The starting design was an antibody Fv directed at ThiS, a thiamine biosynthesis protein from Verrucomicrobiales. Everything described here as a structure or a binding effect is a computational prediction, not a measurement.

Target sequence: MITLTINGEQQKVVKELSLGSLLINLGLGEKPVVVELNRQALSPSEFEEKILNDGDELEIITIAAGG

Starting design: VH: QVQLVQSGAEVRKPGASVKVSCKASGDTSTLYADSWVRQAPGQGLEWMGSIYPIIDYTAYAQKFQGRVTITADESTSTAYMELSSLRSEDTAIYYCARLNVRDQSFESWGKGTLVTVSS VL: DIQMTQSPSTLSASIGDRVTITCRASEGISDKLAWYQQKPGKAPKLLIYKASKLQSGAPSRFSGSGSGTDFTLTISSLQPDDFATYYCQQSKKFPLTFGGGTKLEIK

Residues are numbered sequentially along each chain, not by an antibody scheme, and binder residues are marked heavy or light. Heavy Leu31, Ile54, Ile55 and Val101 gathered around the target's Val34, on a largely nonpolar surface formed by strands and neighbouring loops. Heavy Tyr52 and Tyr57 lay against target Ile63, and heavy Arg102 formed a salt bridge with target Glu36. Light Phe94 rested along the target's C-terminal tail, with a backbone hydrogen bond to its Ala65.

## Heavy 31 and 54

The mutant with histidine in place of heavy Leu31 and tyrosine in place of heavy Ile54 was predicted to be a far weaker hit than the starting design. Both original side chains had contacted target Val34 and Ala41, whereas the mutant could not be placed on the target with confidence. Rings with polar groups may fit this surface poorly, but the two effects could not be separated.

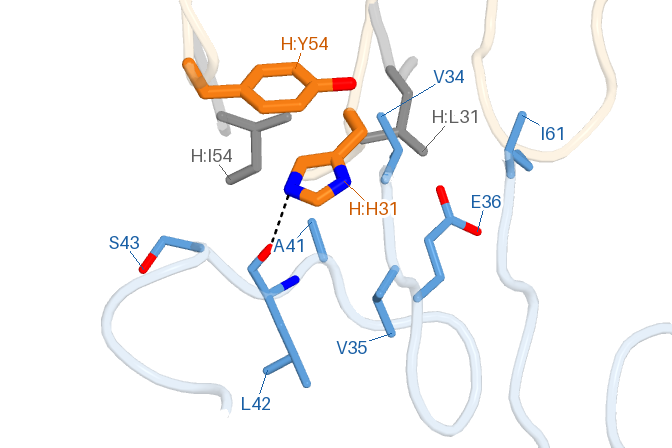
Histidine in place of heavy Leu31 and tyrosine in place of heavy Ile54 near target Val34, Glu36, Ala41 and Leu42, with old side chains gray, new ones orange and target residues blue. In every panel, a dashed line is a polar contact in that particular model; the text goes by what most predictions agree on, which may be fewer bonds.

## Heavy 54, light 93 and 96

Leucine in place of heavy Ile54, serine in place of light Lys93 and phenylalanine in place of light Leu96 together improved predicted affinity. Heavy Leu54 kept the contact with target Leu42 and exchanged target Val34 and Ala41 for Ser43. Light Ser93 only grazed the tail, as the lysine had, while light Phe96 reached target Ala64 where the leucine had made no lasting contact. Added nonpolar packing may have helped, though no substitution was tested alone. All three were carried forward as the running best.

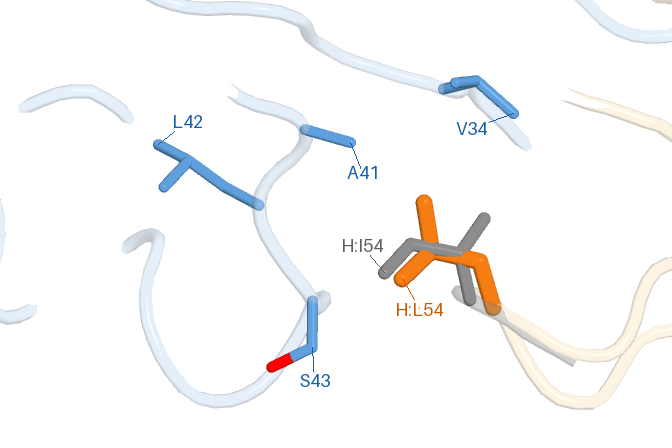
Leucine in place of heavy Ile54, with target Val34, Ala41, Leu42 and Ser43.

## Heavy 55

When tyrosine in place of heavy Ile55 was introduced into the running best, predicted binding declined steeply. The isoleucine, in CDR-H2, had nestled among target Pro32, Val33, Val34, Pro44 and Ile63. No reliable binding arrangement emerged with tyrosine, suggesting that this hydrophobic hollow could not hold a long ring tipped with a hydroxyl.

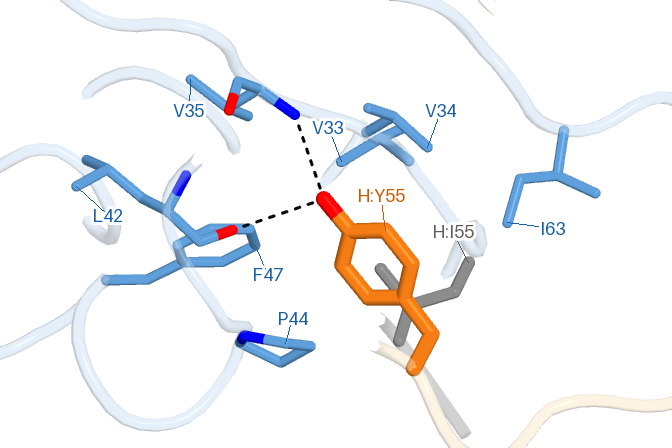
Tyrosine in place of heavy Ile55, with target Val33, Val34, Pro44 and Ile63.

## Heavy 52

Given tryptophan in place of heavy Tyr52, computed binding rose. Both rings lay against target Ile63, so the gain involved no new partner. The broader indole plausibly covered more of that nonpolar side chain. Heavy Trp52 joined the running best.

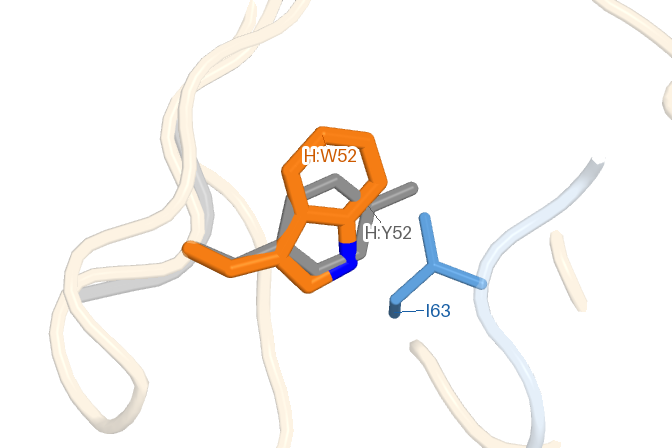
Tryptophan in place of heavy Tyr52, beside target Ile63.

## Light 27, 91 and 96

With histidine in place of light Glu27, lysine in place of light Ser91 and leucine in place of light Phe96, predicted binding went down. Light position 27 had no persistent target contact either way. Light Ser91 had brushed target Ala64, whereas the lysine leaned on target Gly66, and light position 96 moved from target Ala64 to Ala65. A charge beside the uncharged tail or the loss of the ring could have been costly. None of the three was kept.

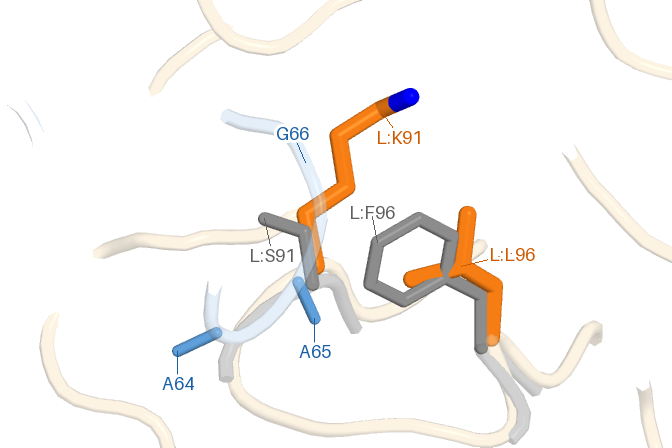
Lysine in place of light Ser91 and leucine in place of light Phe96, with target Ala64, Ala65 and Gly66.

## Heavy 102

The binder with asparagine in place of heavy Arg102 was a much weaker predicted hit than the running best. The salt bridge from CDR-H3 to target Glu36 disappeared, leaving only a glancing contact with target Ile61. Asparagine is short and neutral, so the loss probably reflected a need for both reach and positive charge.

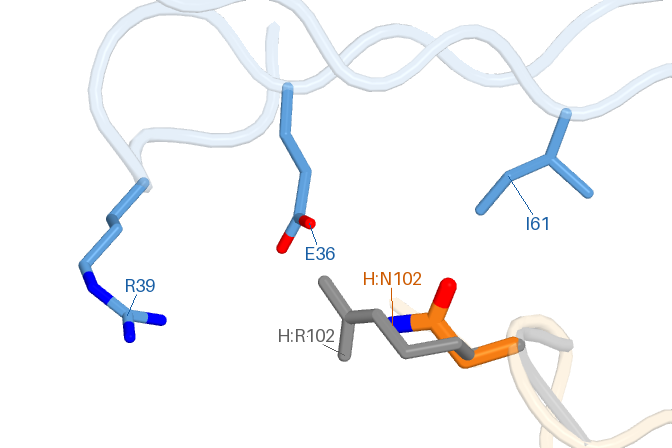
Asparagine in place of heavy Arg102, with target Glu36, Arg39 and Ile61.

## Heavy 104

Leucine in place of heavy Gln104 weakened modelled affinity. The glutamine had lightly touched target Thr62 and Ala64, while the leucine found no consistent partner. A polar amide may suit this edge of the interface better than a hydrocarbon with nothing to pack against.

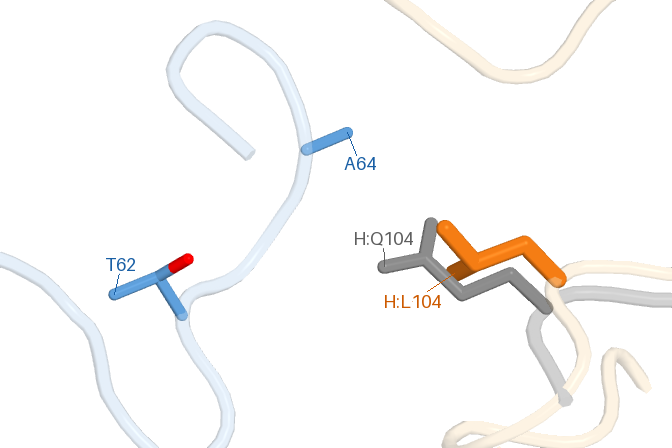
Leucine in place of heavy Gln104, near target Thr62 and Ala64.

## Heavy 101

When tryptophan went in place of heavy Val101, predicted binding declined sharply. Both residues contacted target Val34 and Ile61, so the contacts alone did not explain the result. The indole may have been too bulky to sit against these strands without disturbing the fit nearby.

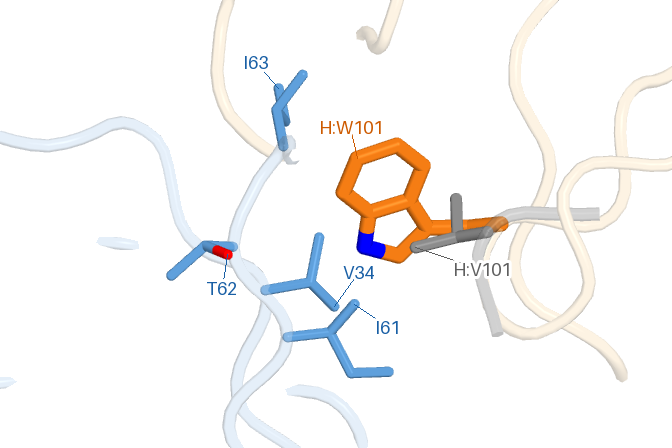
Tryptophan in place of heavy Val101, with target Val34, Ile61, Thr62 and Ile63.

## Heavy 54 and 101

Given valine in place of heavy Leu54 and isoleucine in place of heavy Val101, computed binding dropped. The shorter heavy Val54 touched target Val34 but gave up target Leu42 and Ser43. Heavy Ile101 kept the valine's partners, target Val34 and Ile61. Either lost reach at the first position or extra bulk at the second could have been responsible, and neither substitution was retained.

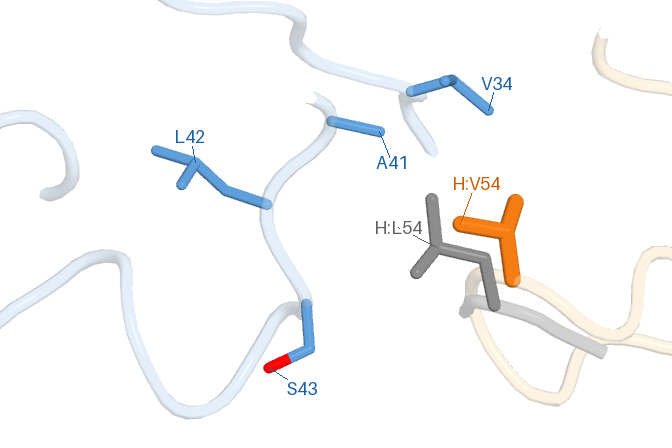
Valine in place of heavy Leu54, with target Val34, Ala41, Leu42 and Ser43.

## Heavy 31

With glutamine in place of heavy Leu31, predicted binding went down. The leucine, in CDR-H1, had packed against target Val34 and Glu36, and the glutamine lay against target Val34 and Ala41. Heavy Arg102 gained a salt bridge to target Glu59, but this evidently did not compensate. A polar group was probably a poor match for these nonpolar neighbours, which would also fit the earlier mutant containing histidine here.

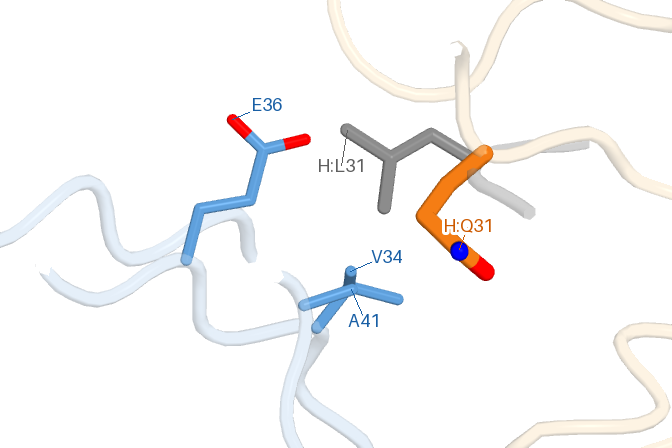
Glutamine in place of heavy Leu31, with target Val34, Glu36 and Ala41.

## Light 32 and 92

The mutant with aspartate in place of light Lys32 and tyrosine in place of light Lys92 was a stronger predicted hit than the running best. Light Lys92 had only skimmed the tail, but the tyrosine packed against target Ala65 and Gly66 and formed backbone hydrogen bonds with both. Light Asp32 made faint contact with target Ala65, where the lysine had none that lasted. Light Phe94 also gained a backbone hydrogen bond to target Gly67, while heavy Leu54 lost target Ser43 and light Phe96 lost target Ala64.

Alanine and glycine leave their backbone accessible, and the ring may have helped settle the tail against CDR-L3. Removing positive charge might also have mattered, so the credit belonged to the pair. Both entered the running best.

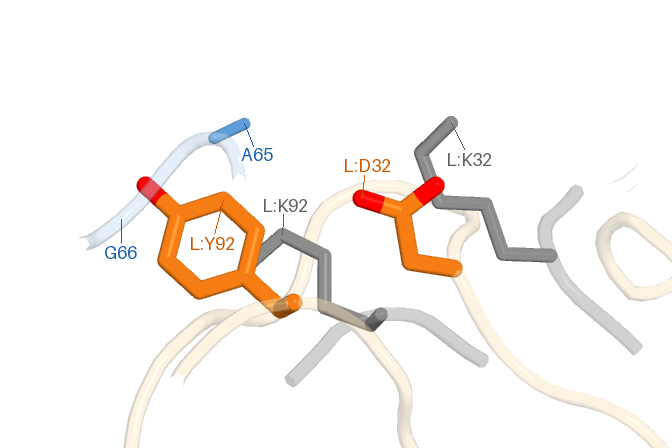
Tyrosine in place of light Lys92 and aspartate in place of light Lys32, with target Ala65 and Gly66.

## Heavy 104

Asparagine in place of heavy Gln104 left predicted affinity about as it was. The glutamine's light contacts, now with target Thr62 and Ile63, were lost at no clear cost. Since leucine had also lost contact yet fared worse, polarity seemed to matter more than touching the target. The glutamine stayed.

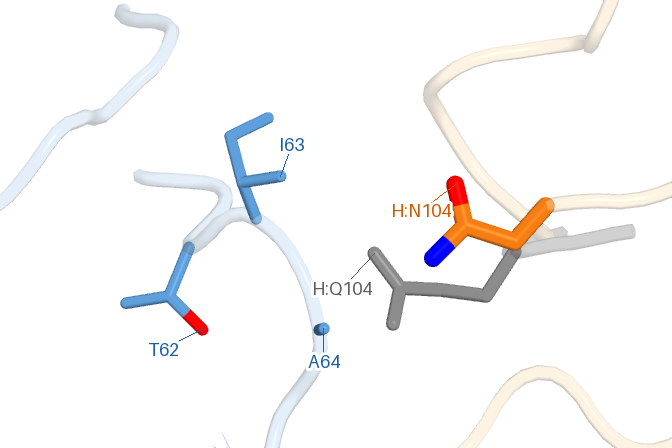
Asparagine in place of heavy Gln104, near target Thr62, Ile63 and Ala64.

## Heavy 55

When tyrosine in place of heavy Ile55 was introduced into the updated running best, predicted binding again declined heavily. The isoleucine had still filled the hollow among target Pro32, Val33, Val34, Pro44 and Ile63, and the mutant's placement was once more uncertain. Gains elsewhere apparently could not offset a poor fit here.

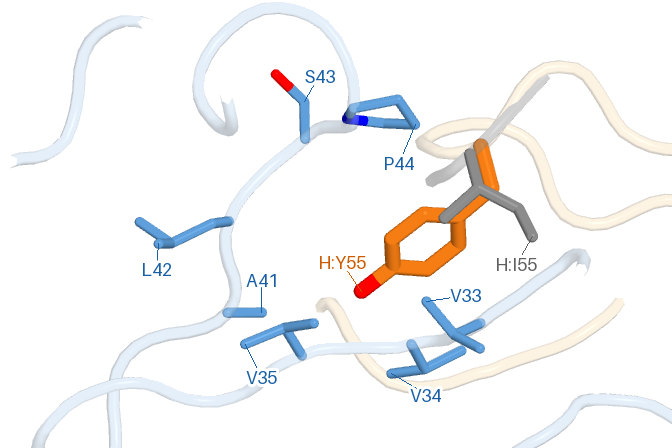
Tyrosine in place of heavy Ile55, with target Val33, Val34, Leu42 and Pro44.

## Light 91 and 94

Given lysine in place of light Ser91 and leucine in place of light Phe94, modelled binding dropped. The phenylalanine had covered target Ile63 and Ala64 and made a backbone hydrogen bond to target Gly67, whereas the leucine merely brushed target Ala64. Light Lys91 lost the serine's slight contacts, and light Ser93 came away from target Gly66. The hold on the tail seemed to loosen, though the ring's removal could not be blamed alone, as light Lys91 had also appeared in an earlier unfavorable mutant.

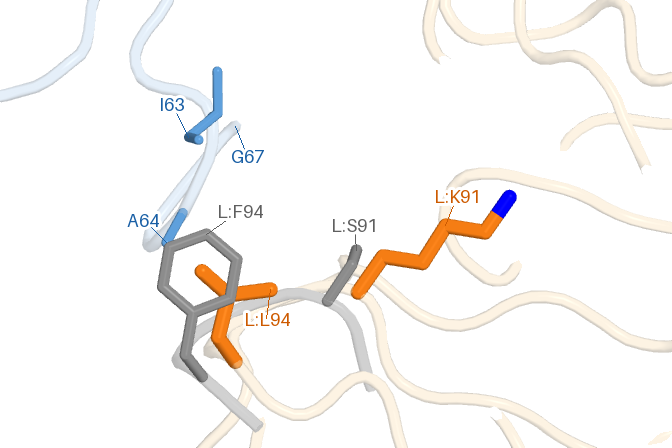
Leucine in place of light Phe94 and lysine in place of light Ser91, with target Ile63, Ala64 and Gly67.

## Heavy 104

With valine in place of heavy Gln104, predicted binding went down. The marginal contacts with target Thr62 and Ile63 vanished, as did the backbone hydrogen bond from light Phe94 to target Gly67. Valine and leucine had both fared worse while asparagine was tolerated, pointing to a preference for a polar side chain.

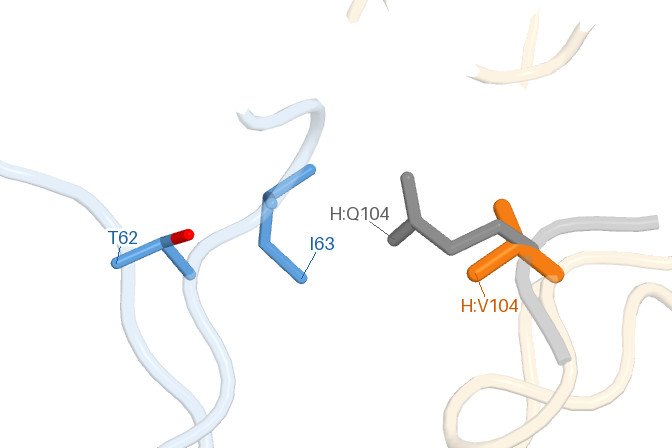
Valine in place of heavy Gln104, near target Thr62 and Ile63.

## Heavy 30

The binder with lysine in place of heavy Thr30 was predicted to be a stronger hit than the running best. The threonine had scarcely reached target Ala41, while the lysine packed against it. No salt bridge appeared, so its long hydrocarbon stem may have supplied the benefit. The substitution was kept.

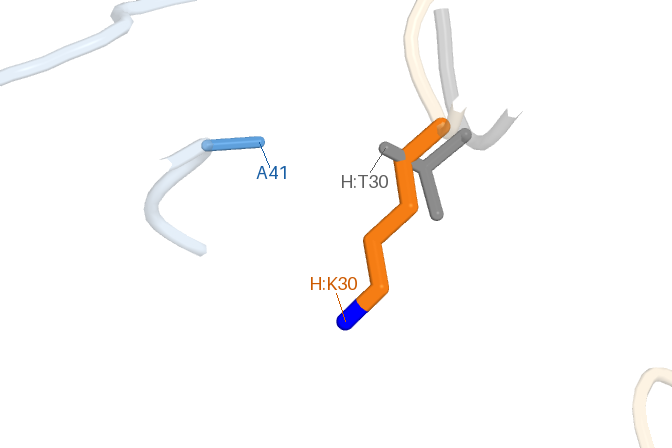
Lysine in place of heavy Thr30, beside target Ala41.

## The final design

That mutant was the best overall, with a confidently modelled interface and far better predicted binding than the start. It carried heavy Lys30, Trp52 and Leu54 and light Asp32, Tyr92, Ser93 and Phe96. In its model, heavy Gln104 also hydrogen-bonded to the backbone of target Ile63.

Final design: VH: QVQLVQSGAEVRKPGASVKVSCKASGDTSKLYADSWVRQAPGQGLEWMGSIWPLIDYTAYAQKFQGRVTITADESTSTAYMELSSLRSEDTAIYYCARLNVRDQSFESWGKGTLVTVSS VL: DIQMTQSPSTLSASIGDRVTITCRASEGISDDLAWYQQKPGKAPKLLIYKASKLQSGAPSRFSGSGSGTDFTLTISSLQPDDFATYYCQQSYSFPFTFGGGTKLEIK

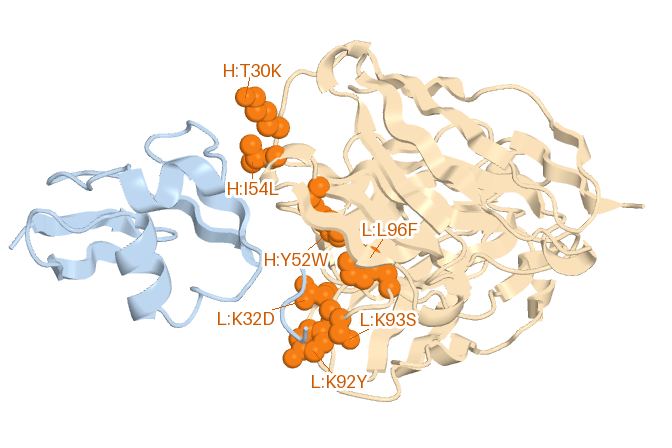
The final complex, with the target pale blue, the binder pale orange and side chains that differ from the start as orange spheres.

## What this target wants

Around target Val34, the predictions favored modest aliphatic side chains: heavy Leu31, Ile55 and Val101, with heavy Leu54 alongside on target Leu42. They favored a broad ring at heavy 52 against target Ile63, arginine at heavy 102 for target Glu36, an amide at heavy 104 and a long side chain at heavy 30 to reach target Ala41. Along the target's tail, the preferred designs combined aromatic residues at light 92 and 94 with backbone hydrogen bonds.

The predictions argued most strongly against large rings at heavy 55 and 101 and against losing the arginine. They also disfavored glutamine at heavy 31 and aliphatic residues at heavy 104. Lysine at light 91 was suspect too, although it was only ever tried alongside other substitutions.